Side-chain swaps in a minibinder against FlgN

The target was FlgN, a flagellar biosynthesis protein from Desulfobulbus. Its site was a long, mostly helical surface mixing hydrophobic and polar side chains.

Target sequence: MDNALIEQSLTQYRRIAEMYGQIEQALQNRQMDTLASLCADMNILQEEIKGNDAAMLDLLRQSPALKKDERMRELVALMDKIRGQNNRLTVQLKNIMAVQRSELQKLQQGSTVLQGYRPASDHTGKRISVSN

Starting 90-residue binder: SKVQEAFKDLLEALEEAFEKDEDLDYQPYIDRVLEAAEEEGVDIDEVEEIIGKHINYHIDPRLMRNLKREDRQLKIVIAEVLDIPLSALN

Modelled complex:
């Protein structure tokens, strides 16, 4: 019973750590279709884990001695690793957004097309109406 | 111009997403820029090409939200196992 919940938690979080590795790789390699697929799969796995976490937390509150189990130490170490992966991904995403913001600002400042500027001589319409 | 206004809206949305640590879904904002360009007689193909060079990397807008949610869940479990308050974890 308690062995099954702890072992399932370890299995699920090992899958999470593996998927975070794949997500990090896909992000670094700009593989956006792969990234989208992995994010969808991660969301499904996270919902499964939420149920097992709730059951395990209830068990730990009823039987606090289980917090000293060696497998619980392994689980915490794994979760710390996952938090590290999570933080690195968060930083990478913020950097991508910052680069995107900078590029779009430069584009706005440097492009007459995006500024909406159309000199009157840009008729094609000079083209038509200006020939007055 | 309407093109300038639409592009400014994109930049403001990106700034807001950045401040909230959220990804942005660029497509609605790109669509508005292209619509404005069409209305003003600006070369739509040129606008789309220029923007596309800088925004072809669409990140799923749910990724940042999922990262935040997972980190919160991890903190809850870790705090319980270690007998510390949740506030002790960043």
């Amino acid at each position: 019973m308690d062995n099954a919940l702890i072992e399932q938690s370890l299995t699920q979080y090992r899958r999470i750590a593996e998927m975070y590795g794949q997500i990090e790789q896909a992000l670094q390699n700009r593989q956006m279709d792969t990234l989208a697929s992995l994010c969808a799969d991660m969301n499904i796995l996270q919902e499964e884990i939420k149920g097992n976490d709730a059951a395990m937390l209830d068990l730990l509150r009823q039987s606090p001695a289980l917090k000293k189990d060696e497998r619980m130490r392994e689980l915490v170490a794994l979760m710390d690793k996952i938090r590290g992966q999570n933080n690195r991904l968060t930083v990478q995403l913020k950097n991508i957004m910052a680069v995107q913001r900078s590029e779009l600002q430069k584009l706005q400042q440097g492009s007459t097309v995006l500024q909406g500027y159309r000199p009157a001589s840009d008729h094609t319409g000079k083209r038509i109406s200006v020939s007055n | 111009s309407k093109v300038q206004e639409a592009f400014k809206d994109l930049l403001e949305a990106l700034e807001e997403a950045f401040e909230k640590d959220e990804d942005l879904d660029y497509q609605p904002y790109i669509d508005r820029v292209l619509e404005a360009a069409e209305e003003e007689g600006v070369d739509i193909d040129e606008v789309e090409e220029i923007i596309g060079k800088h925004i072809n990397y669409h990140i799923d807008p749910r990724l940042m939200r999922n990262l935040k949610r997972e980190d919160r869940q991890l903190k809850i479990v870790i705090a319980e196992v270690l007998d510390i308050p949740l506030s002790a974890l960043n």

All structures and outcomes were computed, not measured, and may be mistaken. Each round was built on and compared with the best design so far, the current lead. Swapped residues are the binder's, and the partners they touch are the target's.

Round 1 put valine in place of Leu10, methionine in place of Ile59 and isoleucine in place of Leu82. The originals touched Leu104, Leu93 and Ile96, and (faintly) Val76, respectively. Predicted engagement faded sharply. The variant could not be placed reliably, leaving the cause unclear.

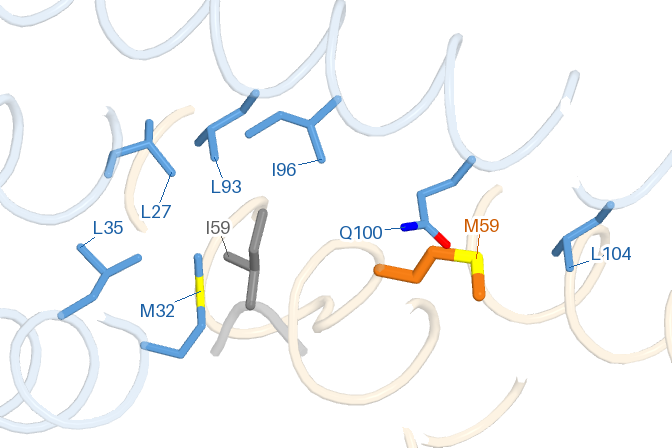
Methionine at binder position 59, overlaid on the earlier pose near target Leu93 and Ile96 (old side chain gray, new orange, target blue). Here and below, any dashes link polar atoms that lie close in one sampled model; only those that persist from model to model count as bonds in the text.

Round 2 tried isoleucine in place of Leu10 and glutamate in place of Leu11; both leucines had rested on Leu104. Predicted binding held. In a shifted pose, Ile10 had no stable partner, while Glu11 hydrogen-bonded to Tyr117 and the Ala120 backbone, perhaps offsetting lost packing. Neither swap was kept.

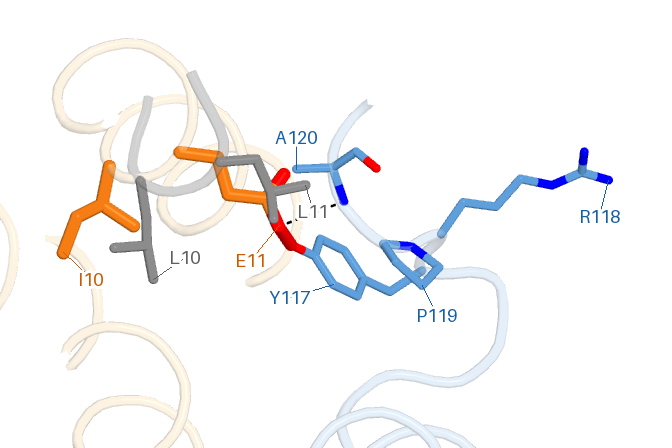
Binder Ile10 and Glu11 with target Tyr117 to Ala120.

Round 3 introduced arginine in place of the non-contacting Asp23, leucine in place of Asp43, which grazed Arg118, and methionine in place of Asp83, which paired with Lys67. Together they disfavored binding in the prediction. Only Met83 touched the target, still at Lys67, so the lost salt bridge may have mattered.

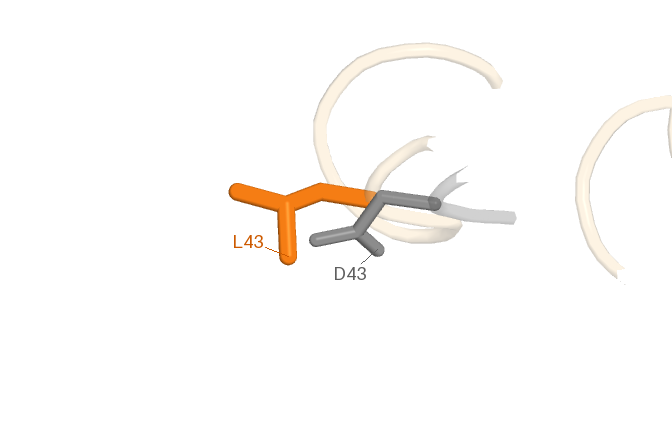
Leucine at binder position 43, with no target residue near enough to draw.

Round 4 used proline in place of Glu70, which hydrogen-bonded to Gln46, and lysine in place of Glu80, which formed salt bridges with Arg61 and Lys67. Under these swaps, predicted binding was much worse. The pose moved and those bonds vanished. Proline probably strained the third helix, while lysine brought positive charge to a positive patch.

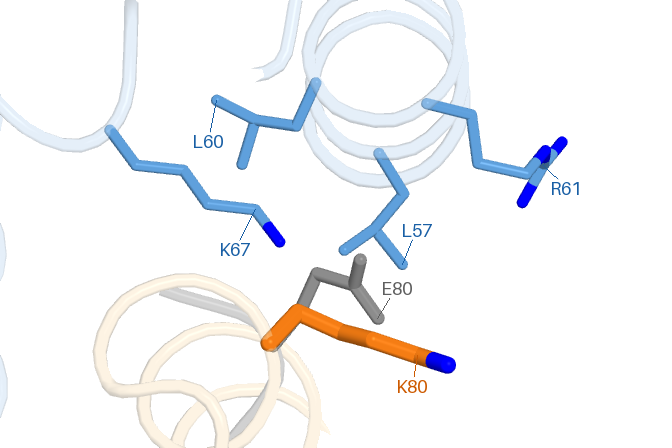
Lysine at binder position 80 with target Leu57, Leu60, Arg61 and Lys67.

Round 5 placed asparagine at Gln4, phenylalanine at Leu11 and leucine at Asn66. Gln4 had hydrogen-bonded to Gln115, Leu11 had touched Leu104 and Gln105, and Asn66 had skimmed Cys39, Asn43 and Gln46. The modelled grip was tighter, and this became the current lead. In a new pose, Phe11 met Leu114 and Tyr117, Leu66 lay against Cys39, Met42 and Asn43, and Asn4 made little contact. Added hydrophobic burial plausibly helped, though no swap was tested alone.

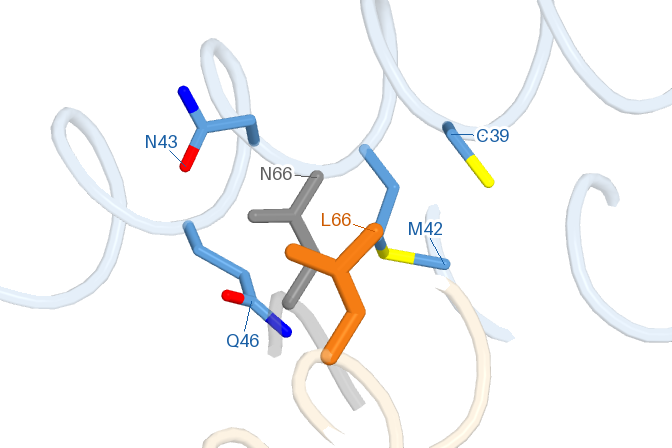
Leucine at binder position 66 with target Cys39, Met42, Asn43 and Gln46.

Round 6 tried phenylalanine in place of Tyr26, which touched Ala36, and threonine in place of Leu63, which nestled among Ile23, Leu27, Cys39 and Leu93. Engagement was predicted to fade. Phe26 had no lasting partner and Thr63 reached only Cys39 and Leu93, suggesting it underfilled a greasy pocket.

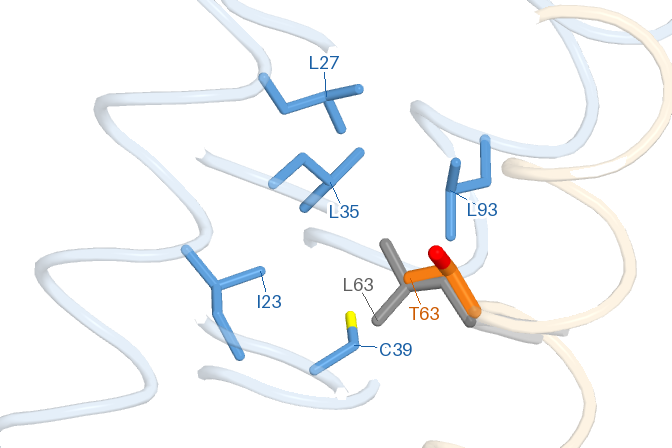
Threonine at binder position 63 with target Ile23, Leu27, Cys39 and Leu93.

Round 7 put asparagine in place of Glu15, glutamine in place of Leu89 and tryptophan in place of Asn90. Glu15 had hydrogen-bonded to Ser121, Leu89 had brushed Arg83, and the Asn90 backbone had bonded to that arginine. Predicted binding worsened greatly. Asn15 only grazed Leu104 and the other two disengaged, so anchoring may have loosened in both regions.

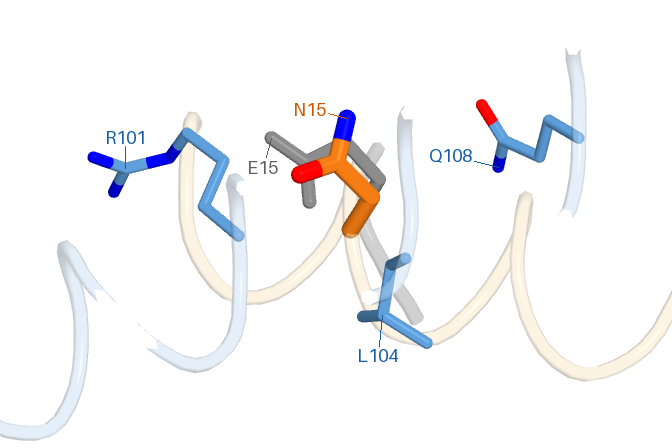
Asparagine at binder position 15 with target Arg101, Leu104 and Gln108.

Round 8 introduced aspartate in place of Glu15, the partner of Ser121, and serine in place of Asp60, which paired with Arg30 and touched Leu93, Met97 and Gln100. The pair favored binding in the model and gave the new current lead. Asp15 made only glancing contacts. Ser60 gave up the salt bridge but kept Met97 and a hydrogen bond to Gln100; a small neutral residue may be easier to bury there than a carboxylate.

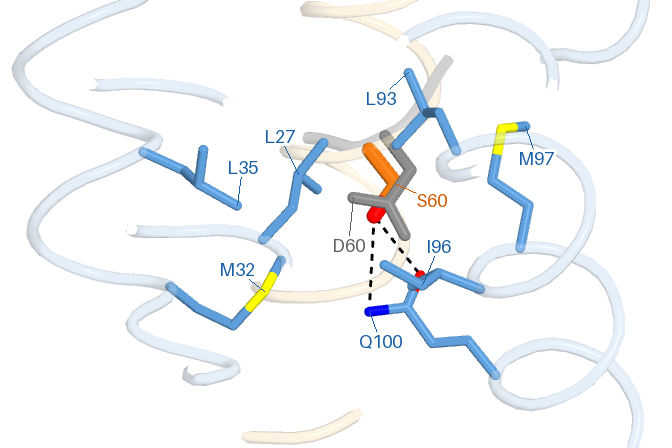
Serine at binder position 60 with target Leu93, Met97 and Gln100.

Round 9 used lysine in place of Leu66 and tyrosine in place of both Leu67 and Arg69. Leu66 had contacted Cys39 and Asn43; Leu67, Tyr20, Asn86 and Leu89; and Arg69, Asn43 and Gln46. Under these swaps, computed binding was far worse. Lys66 kept only Cys39. The tyrosines found new hydrogen bonds, including to Thr90 and Asp53, but their bulk may have disturbed the helix, since binder Ile59 left Leu35 and Ala36.

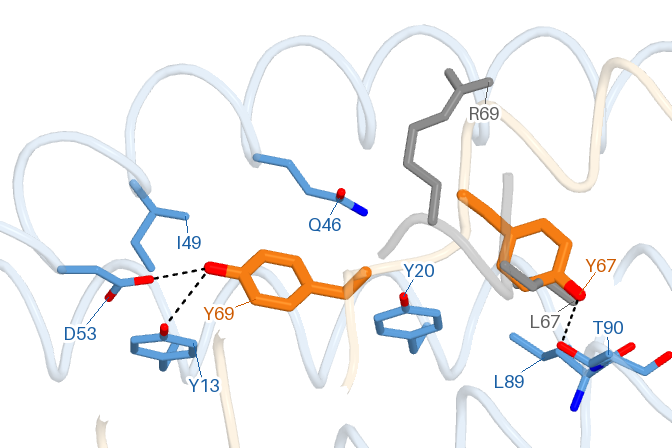
Binder Tyr67 and Tyr69 with target Tyr13, Tyr20, Asp53 and Thr90.

Round 10 tried arginine in place of Ile50, which lay against Leu107, Val113 and Leu114, and tyrosine in place of Asp71, which formed a salt bridge with Arg83. The predicted grip was much looser. Arg50 retained only Leu107, and Tyr71 touched Asn86 and hydrogen-bonded to Arg83. Charge probably suited the hydrophobic cluster poorly.

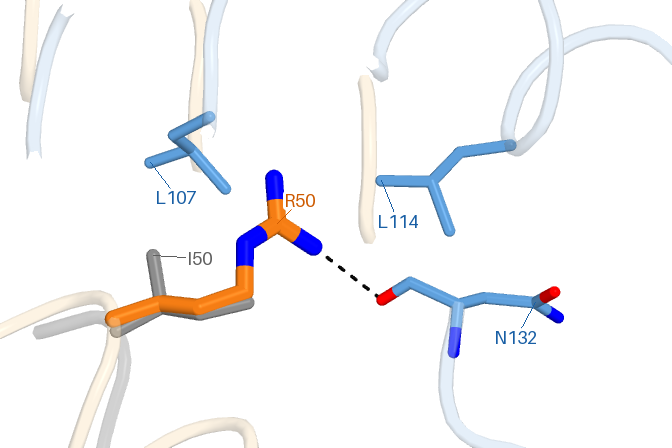
Arginine at binder position 50 with target Leu107 and Leu114.

Round 11 repeated both swaps and added aspartate in place of Glu70, the partner of Gln46. Modelled engagement fell steeply. Asp70 hydrogen-bonded to Tyr20 and Gln46, but the pose shifted and Arg50 scarcely reached its cluster, pointing to the shared swaps as the problem.

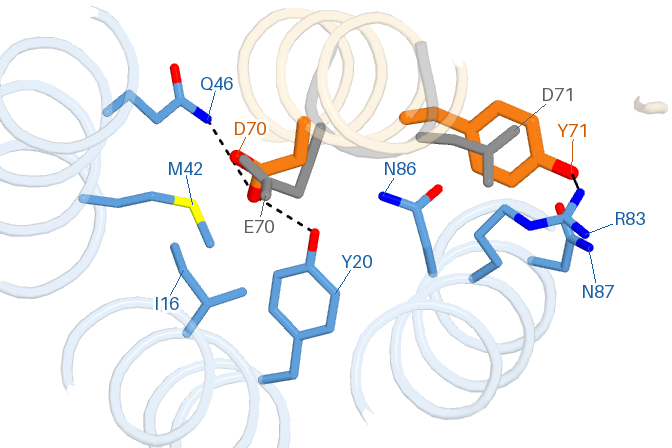
Binder Asp70 and Tyr71 with target Tyr20, Gln46, Arg83 and Asn86.

Round 12 put lysine in place of the non-contacting Arg32, isoleucine in place of Leu74 and asparagine in place of Lys75. Leu74 had sat among Tyr13, Met79, Ile82 and Arg83, and Lys75 beside the like-charged Arg83. Predicted binding held, and the current lead stayed. Ile74 kept the same partners and Lys32 had none. Asn75 removed a repulsion, perhaps offset by binder Asp71 losing its salt bridge.

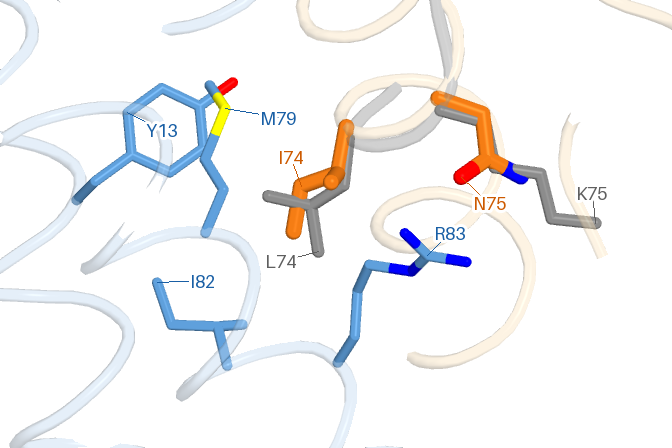
Binder Ile74 and Asn75 with target Tyr13, Met79, Ile82 and Arg83.

Round 13 paired isoleucine in place of Leu74, in that same pocket, with glutamate in place of Asp15, which skimmed Ala120, Ser121 and His123. Their predicted influence was neutral, and neither was kept. Ile74 preserved the packing and Glu15 had no firm contact, hinting that Ser60 had driven the gain in round 8.

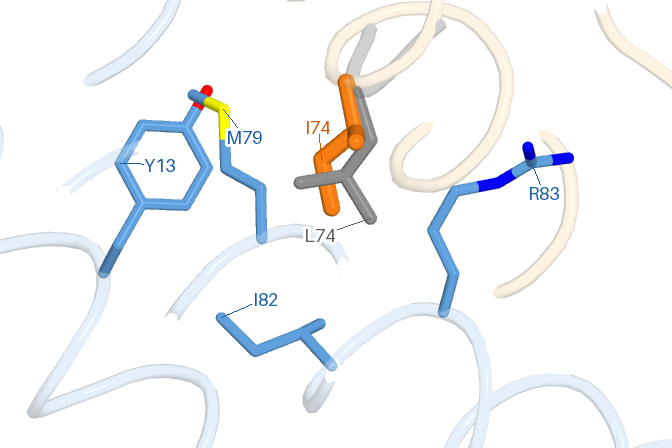
Isoleucine at binder position 74 with target Tyr13, Met79, Ile82 and Arg83.

Round 14 tried histidine in place of Phe18, which rested on His123, and glutamine in place of Arg62, which rested on Cys39. Under these swaps, expected binding was much worse. Neither newcomer held a contact, and binder Pro61 also left His123, suggesting that the target's loop had lost support.

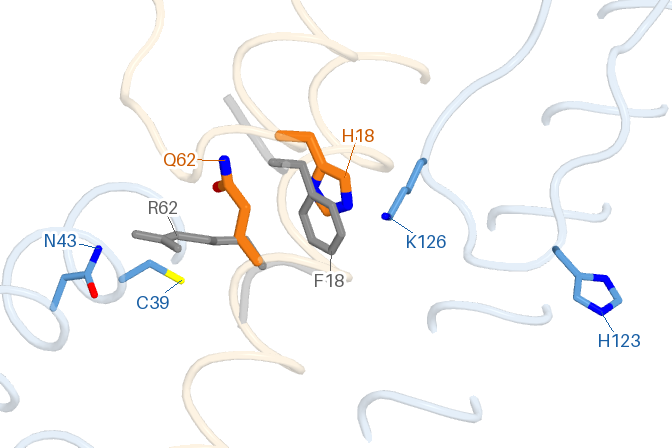
Binder His18 and Gln62 with target Cys39, Asn43 and His123.

Round 15 introduced arginine in place of Tyr57, valine in place of Arg69 and isoleucine in place of Val77. Tyr57 had touched Gln100, Arg101, Leu104 and Asp122; Arg69 had hydrogen-bonded to Asn43; Val77 had met Asp53, Leu57 and Met79. The modelled grip was looser. Ile77 kept its partners, but Arg57 retained only Leu104 and Val69 merely brushed Gln46, making those two the likelier causes.

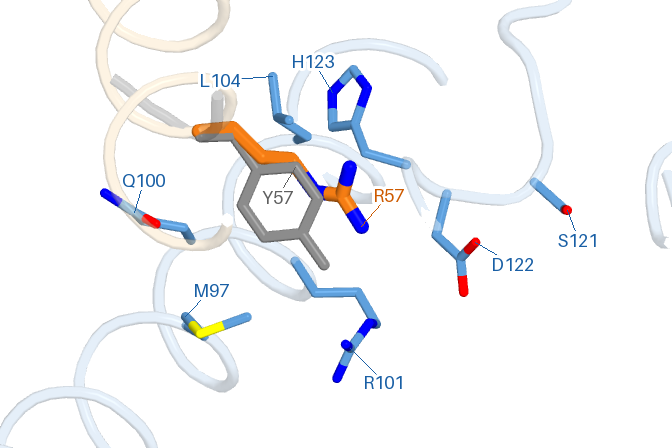
Arginine at binder position 57 with target Gln100, Arg101, Leu104 and Asp122.

Round 16 used valine in place of Phe11, which touched Leu114, phenylalanine in place of Met64, which spanned Thr90, Leu93, Lys94 and Met97, and leucine in place of Arg69, the partner of Asn43. Predicted engagement faded sharply. Phe64 kept the same neighbors, but Val11 only grazed Ala120 and Leu69 disengaged, losses that plausibly contributed.

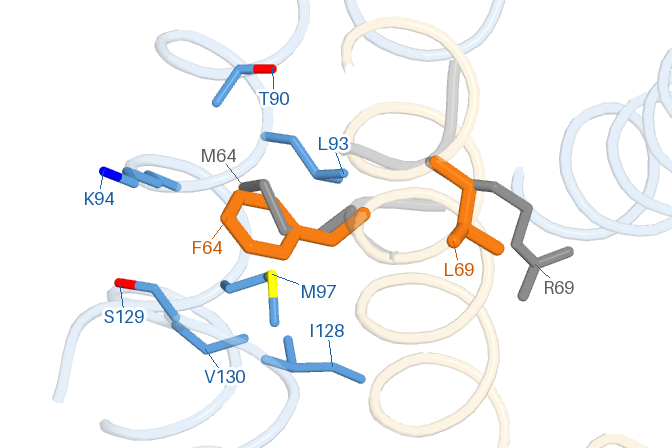
Binder Phe64 and Leu69 with target Thr90, Leu93, Lys94 and Met97.

The best design came from round 8. It carried Asn4, Phe11, Asp15, Ser60 and Leu66, and was predicted to bind far better than the start, with a confidently modelled interface.

Final sequence: SKVNEAFKDLFEALDEAFEKDEDLDYQPYIDRVLEAAEEEGVDIDEVEEIIGKHINYHISPRLMRLLKREDRQLKIVIAEVLDIPLSALN

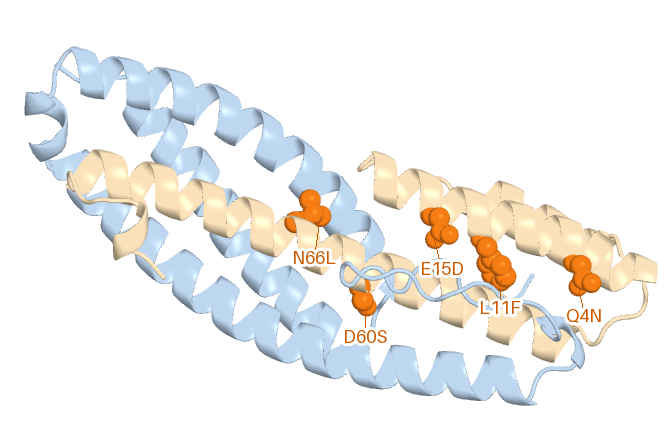
The final complex, with the target pale blue, the binder pale orange and changed side chains as orange spheres.

The predictions favored a long binder helix with hydrophobic side chains at 50, 59, 63, 64, 66, 67 and 74, the last accepting leucine or isoleucine. They also favored aromatics at binder positions 11, 18 and 57, facing the target's Leu114, His123 and Leu104, and a small neutral residue at 60. Polar support came from binder Arg69 near target Asn43, and from acids at binder positions 70, 80 and 83 facing target Gln46, Arg61 and Lys67. Although swaps were always tested in groups, the predictions argued against positive charge at binder positions 50 or 80, threonine at 63, proline at 70, and tyrosines at 67 and 69, even when these added hydrogen bonds.